How can a binder cover a greasy patch that is fringed with positive charge? That is the problem posed by this site on a dinitrogenase iron-molybdenum cofactor biosynthesis domain-containing protein from Syntrophobacteraceae. Its strands and a neighboring helix expose nonpolar side chains among arginines and lysines.

Target sequence: MPETTMPFEEGFLKVAIPRFGPDIAPHFATAPEILLCVVHKGRVRLRMPLDVAQQGMQQKLEKVLALGVQVFICGAIEERARVFLERRGIRVLTDRSGPVAEIVRRFALEEGTKKPPSPRPTL

The starting design is an 86-residue minibinder that meets the site with its third and fourth helices: MKEFLKLLYKLKKIAKKAGNKKAYEEIKKKIEEIKEGRIEFNDEFFDEFNELFNALANGASDEDLNVKLNFVIALESYVEKSKAKQ

Predicted starting complex, target first:
């Protein structure tokens, strides 16, 4: 039955990014906040910081699931947590660092074009 | 009544529950503008709602957060459909 919606063609992605201040958290397990974003057609349409400082890793994982997150962008992540998310169909992008605002903006642009990143972007 | 208006009414209730008078009045105003066809769905509109949503995120339950997420998705879908009907 051709009623299945193609997620990348609809273009809506819920993205979760554990952060420490303005930067992606170096380690997911200890991140005090998760930035929840909605990305559509190359743009970030929502940025909603969630306070998770009082939550353990399993509680953070369950929140990510409860909110219907599709993409998880993080720094270091324990293998058990990564497998938990991936087994549930969540794309996990690891070993990122730096400002979350830059990371999510670049992600949105790349998803909007549906291309691999160019080695040398044109202006 | 469109699906995104139902979600926007829910967001208004969430703002009232949170005691956030500023967000409540802004959502109420947006509802009226949408119903009267006086609103333009552009990047400025989404930026304004992004600010409103952030004001309501602190202390919100997962259910309330999902209302906010679904509203953004429903609104963007409505905007896409409106362009296609041109």
């Amino acid at each position: 039955m051709p009623e299945t919606t193609m997620p990348f063609e609809e273009g809506f992605l819920k993205v979760a990014i554990p952060r420490f201040g303005p930067d992606i958290a170096p380690h997911f397990a200890t991140a005090p906040e998760i930035l929840l974003c909605v990305v559509h057609k190359g743009r970030v349409r929502l940025r909603m910081p969630l306070d998770v400082a009082q939550q353990g890793m399993q509680q953070k994982l369950e929140k990510v699931l409860a909110l219907g997150v599709q993409v998880f962008i993080c720094g270091a992540i324990e293998e058990r947590a990564r497998v938990f998310l991936e087994r549930r169909g969540i794309r996990v992008l690891t070993d990122r660092s730096g400002p979350v605002a830059e990371i999510v903006r670049r992600f949105a642009l790349e998803e909007g074009t549906k291309k691999p990143p160019s080695p040398r972007p044109t202006l | 009544m469109k699906e995104f208006l139902k979600l926007l009414y829910k967001l208004k209730k969430i703002a009232k529950k949170a005691g956030n008078k500023k967000a409540y009045e802004e959502i109420k105003k947006k509802i009226e503008e949408i119903k009267e066809g006086r609103i333009e769905f552009n990047d400025e509109f989404f930026d304004e709602f992004n600010e409103l949503f952030n004001a309501l995120a602190n202390g919100a339950s997962d259910e309330d957060l999902n209302v906010k997420l679904n509203f953004v998705i429903a609104l963007e879908s409505y905007v896409e459909k409106s362009k296609a009907k041109q």

All structures and binding outcomes here come from computation, not measurement. Each variant makes one swap in the running best, initially the starting design.

Binder Val72, in helix 4, rests against target Val38, Arg45 and Leu46. What follows from Val72 to Ile?

Prediction: The ranking holds about level. Ile touches Arg45 and Leu46 but not Val38, so the extra carbon seems to add nothing.

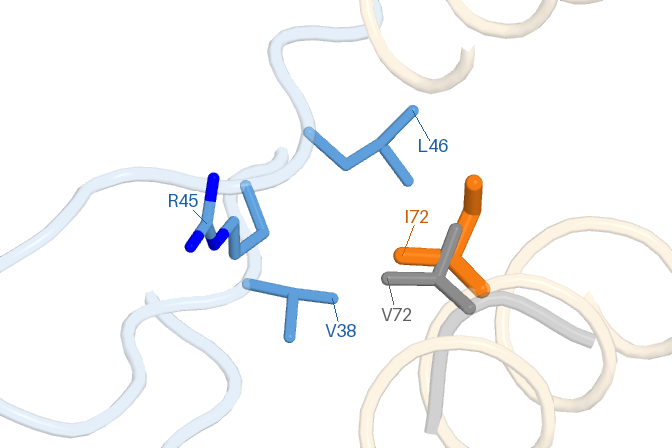
Val72 to Ile near target Val38, Arg45 and Leu46, with the old side chain gray, the new one orange and target residues blue. The close-ups each come from a single predicted structure, whose polar contacts are dashed; the text follows the consensus of the predictions, so the two can differ.

Binder Phe46, in helix 3, lies against target Arg45. How does Phe46 to Leu fare?

Prediction: It ranks about the same. The variant cannot be placed reliably, leaving the leucine's contacts unknown.

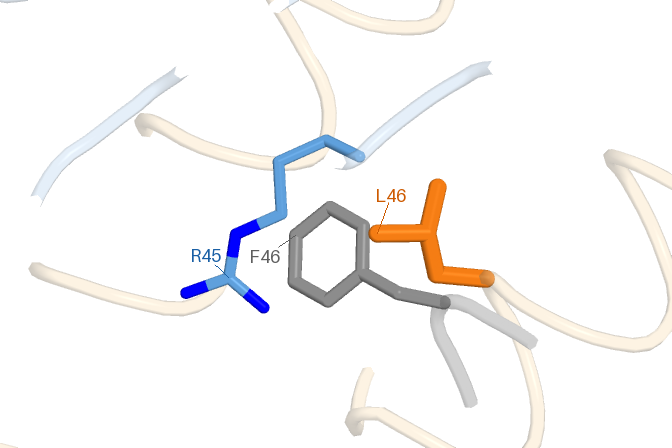
Phe46 to Leu beside target Arg45.

In helix 4, binder Ile73 touches target Phe12. What does Ile73 to Phe do?

Prediction: This variant ranks worse. Its position on the target is uncertain, so crowding by the larger ring is only a guess.

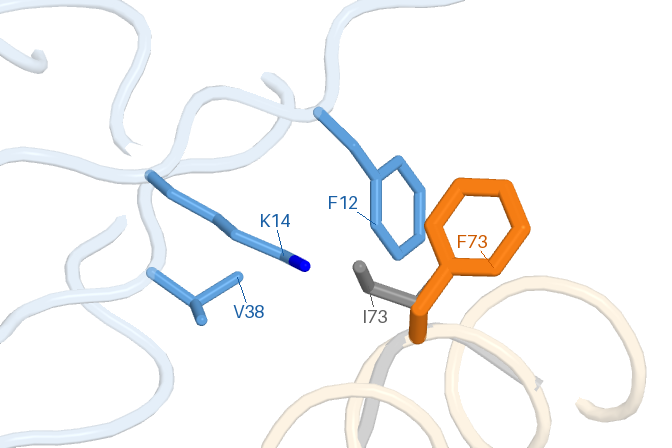
Ile73 to Phe with target Phe12, Lys14 and Val38.

Binder Asp62, early in helix 4, forms a salt bridge with target Lys63. What about Asp62 to Gln?

Prediction: The swap is a predicted loss. No dependable pose emerges, but a neutral amide cannot keep the charge pairing, which may be the cost.

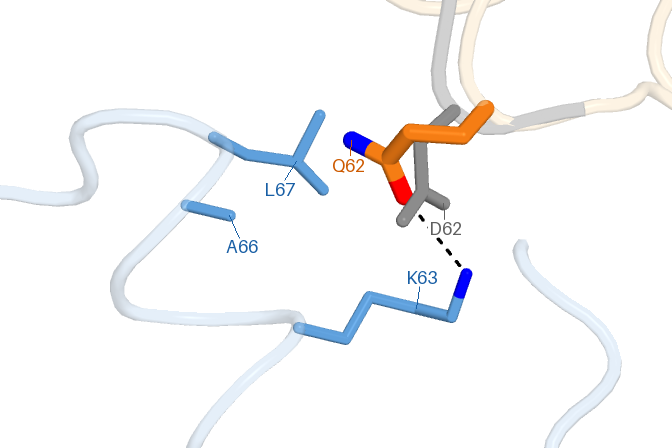
Asp62 to Gln near target Lys63, Ala66 and Leu67.

Binder Ser77, in helix 4, only grazes target Phe12. How does Ser77 to Lys compare?

Prediction: It is predicted to bind far more tightly and becomes the running best. Lys lies against Phe12, while binder Val72 loses target Val38. The long carbon chain probably covers ring surface that serine could not reach.

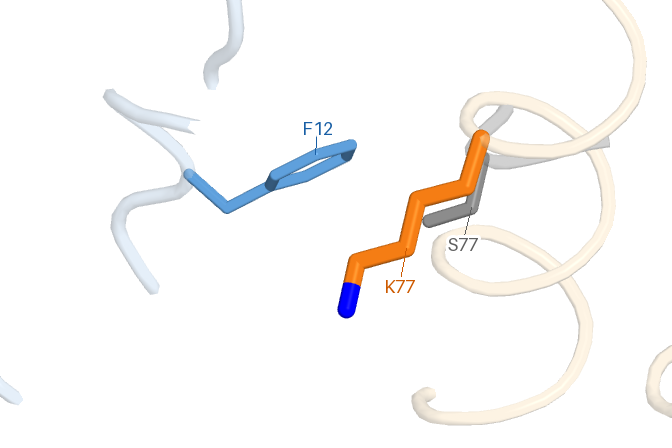
Ser77 to Lys beside target Phe12.

Binder Leu69, in helix 4, now sits against target Leu36, Met48 and Leu67. What comes of Leu69 to Met?

Prediction: Little changes in rank, and Leu stays. Met keeps Leu36 and Leu67, trading Met48 for Lys14, Val38 and Leu46. Either nonpolar chain appears to serve.

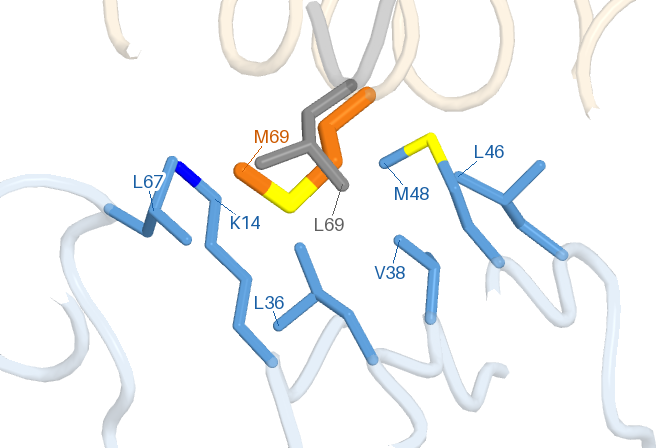
Leu69 to Met among target Lys14, Leu36, Val38, Leu46, Met48 and Leu67.

With Lys77 present, binder Asp62 pairs with target Lys63 and touches Ala66. What does Asp62 to Gln do here?

Prediction: It ranks worse again. Gln hydrogen-bonds to the Lys63 backbone and touches Ala66 and Leu67, and binder Asn50 gains a hydrogen bond to the target's Arg45 backbone. These apparently cannot replace the salt bridge.

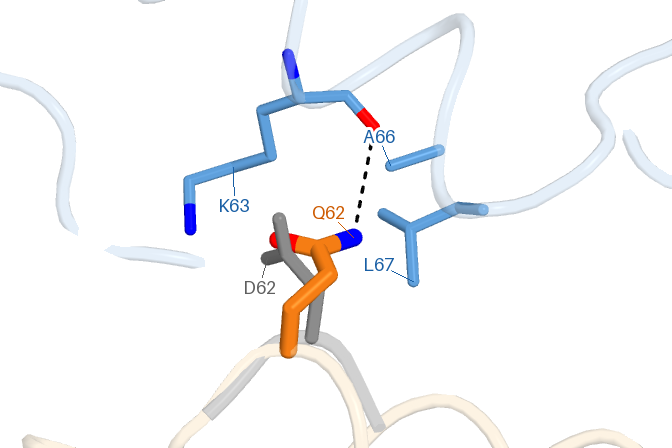
Asp62 to Gln with target Lys63, Ala66 and Leu67.

Binder Val72 now contacts target Arg45 and Leu46. How does Val72 to Ile fare in this setting?

Prediction: There is no clear change. Ile keeps only Leu46, and binder Asn50 bonds to the target's Arg45 backbone, perhaps an even trade.

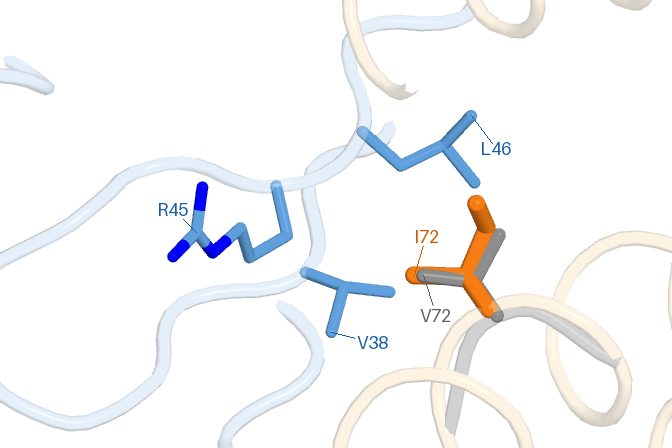
Val72 to Ile beside target Val38, Arg45 and Leu46.

Binder Glu76, in helix 4, touches target Phe12, His40 and Arg45, with a hydrogen bond to His40 and a salt bridge to Arg45. What follows from Glu76 to Leu?

Prediction: The result is a large predicted loss. The pose is unreliable, but a bulky, wholly nonpolar group may sit poorly beside histidine and arginine.

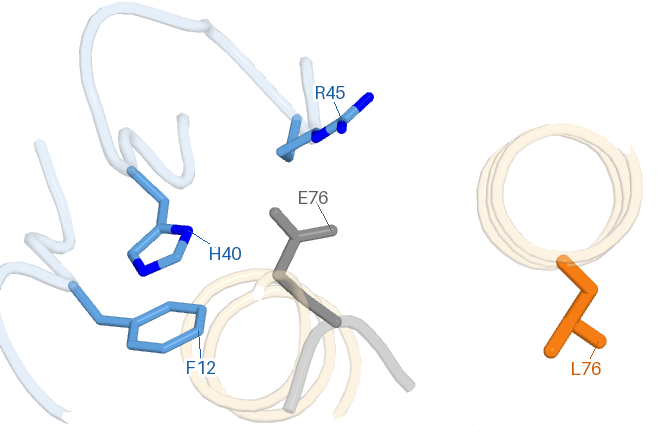
Glu76 to Leu, overlaid on the earlier design's pose, with target Phe12, His40 and Arg45.

Farther along helix 4, binder Glu80 touches target His40 and Lys41, forming a salt bridge with the lysine. What about Glu80 to Trp?

Prediction: This variant is expected to bind more weakly. Trp touches both residues but cannot pair charges. That seems to outweigh binder Val72 regaining target Val38 and binder Asn50 bonding to the Arg45 backbone.

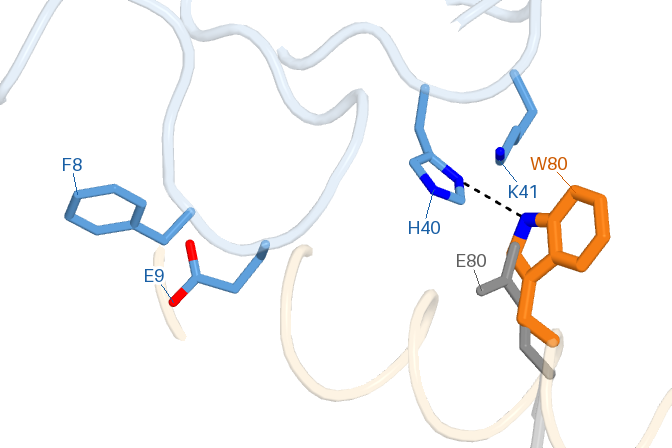
Glu80 to Trp near target Phe8, Glu9, His40 and Lys41.

Binder Lys68, in helix 4, now just brushes target Met48. What does Lys68 to Tyr do?

Prediction: A large predicted gain makes this the running best. Tyr settles against Met48, which binder Leu69 no longer touches, and binder Val72 regains target Val38. Aromatic rings pair well with methionine's sulfur, a likely reason.

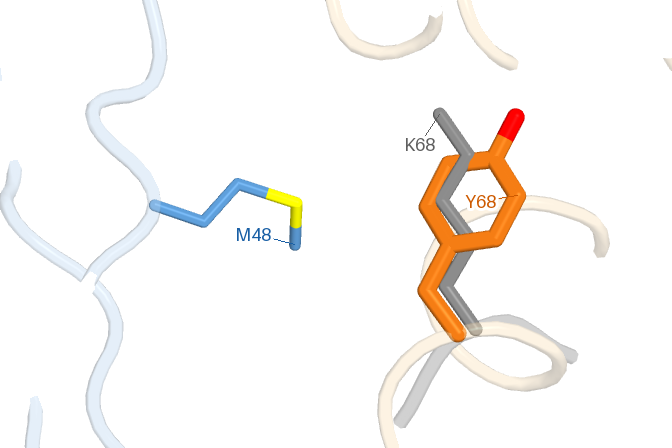
Lys68 to Tyr beside target Met48.

Binder Glu76 still touches target Phe12 and bonds with His40 and Arg45. How does Glu76 to Arg compare?

Prediction: It ranks far worse. Arg touches Phe12 and Arg45 but loses His40, and like charges now lie close together. Binder Asp43 loses its salt bridges to target Arg43 and Arg45, and binder Phe46 leaves Arg45. Repulsion plausibly disrupts this edge, despite restored contacts from binder Asn54 and Leu69.

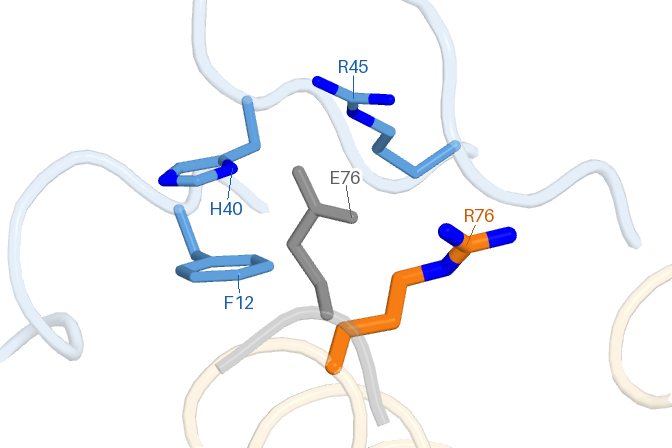
Glu76 to Arg with target Phe12, His40 and Arg45.

Binder Tyr68 lies against target Met48. What comes of Tyr68 to Trp?

Prediction: The variant ranks worse. Trp still meets Met48, and binder Leu69 rejoins it. The contacts do not explain the drop, though the larger ring may fit less well.

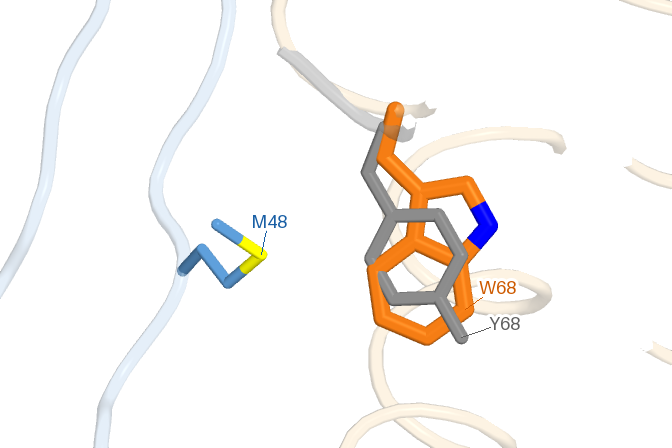
Tyr68 to Trp beside target Met48.

Binder Asn66, in helix 4, hydrogen-bonds to the backbone of target Ala66 and touches Leu67. How does Asn66 to Glu fare?

Prediction: Modelled binding weakens. The hydrogen bond disappears, Glu hardly reaches Leu67, and binder Leu69 loses Leu67 too. An amide can donate a hydrogen bond and a carboxylate cannot, which probably matters here.

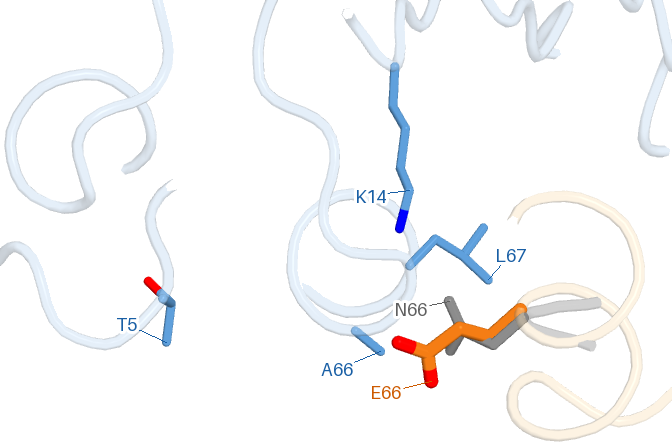
Asn66 to Glu near target Thr5, Lys14, Ala66 and Leu67.

Binder Glu76 keeps its contacts with target Phe12, His40 and Arg45. What follows from Glu76 to Lys?

Prediction: It is predicted to bind far more weakly. No trustworthy pose is found, but repulsion from Arg45 would fit the arginine result.

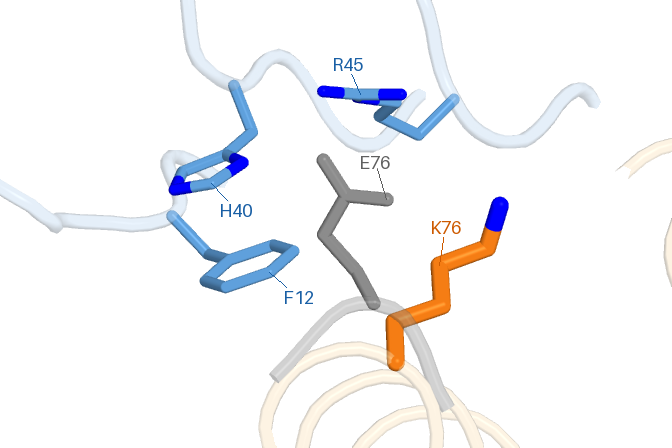
Glu76 to Lys with target Phe12, His40 and Arg45.

With binder Glu76 still against target Phe12, His40 and Arg45, what does Glu76 to Thr do?

Prediction: It ranks better and becomes the running best. Thr touches Phe12 and His40 without the hydrogen bond or salt bridge, and binder Glu80 leaves target Lys41. Negative charge at position 76 thus appears dispensable. A compact polar group may fit better, although the lost contacts do not explain a gain.

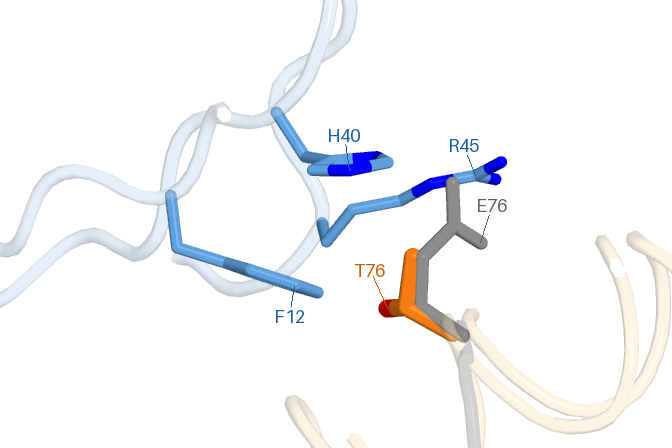
Glu76 to Thr with target Phe12, His40 and Arg45.

Binder Phe46 still leans on target Arg45. What about Phe46 to His?

Prediction: This is a predicted loss. His keeps the Arg45 contact, and binder Ile73 picks up target Glu9. Since Leu ranked level, nonpolar character may matter more here than a ring.

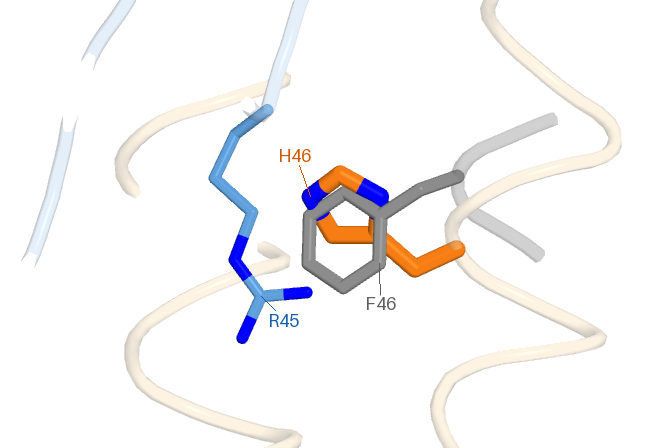
Phe46 to His beside target Arg45.

Binder Val72 is back against target Val38, Arg45 and Leu46. How does Val72 to Ile compare now?

Prediction: The ranking is essentially unchanged, and Val stays. Ile touches the same residues, suggesting that the two are interchangeable here.

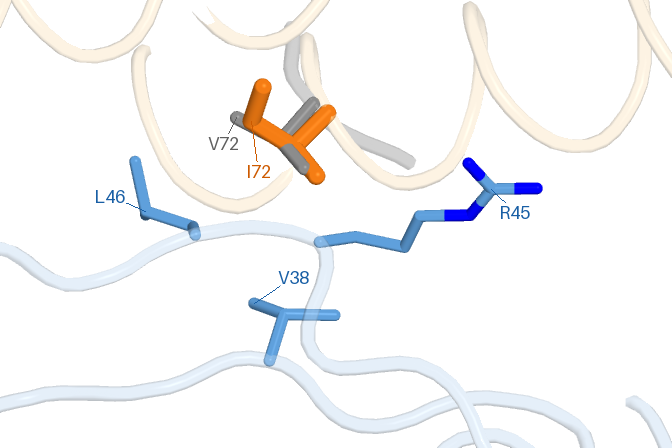
Val72 to Ile among target Val38, Arg45 and Leu46.

The overall best carries Ser77 to Lys, Lys68 to Tyr and Glu76 to Thr. It ranks far better than the start, and its interface is modelled with confidence.

Final sequence: MKEFLKLLYKLKKIAKKAGNKKAYEEIKKKIEEIKEGRIEFNDEFFDEFNELFNALANGASDEDLNVYLNFVIALTKYVEKSKAKQ

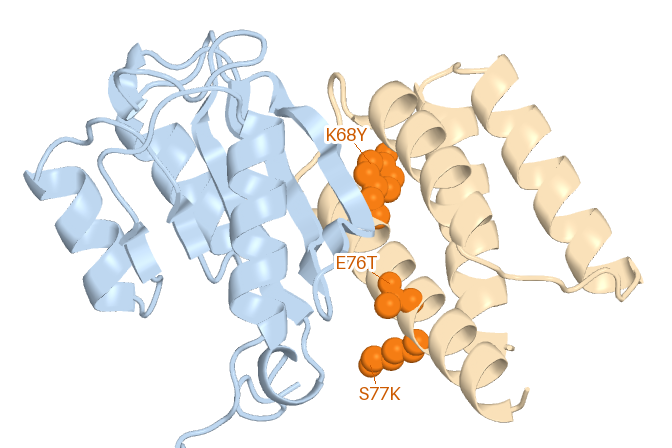
The final complex, with the target pale blue, the binder pale orange and side chains that differ from the start as orange spheres.

The predictions favor a binder whose fourth helix covers the target's nonpolar patch with well-sized side chains. They prefer Tyr at binder position 68 against target Met48, and Ile73, Thr76 and Lys77 around target Phe12. Leu or Met serves at position 69, and Val or Ile at 72. Binder Leu65, never varied, also covers target Met48, Leu50 and Leu67.

At the rim, they favor binder Asp62 opposite target Lys63, Asn66 bonded to the target's Ala66 backbone, and a nonpolar residue at binder position 46. In the final model, binder Asp43 pairs with target Arg43 and Arg45, and binder Glu80 with Arg45, while binder Lys83 remains near both arginines as an untested possible liability.

The predictions disfavor Arg, Lys or Leu at position 76 most strongly. They also argue against Trp at 68 or 80, Phe at 73, His at 46, Gln at 62 and Glu at 66.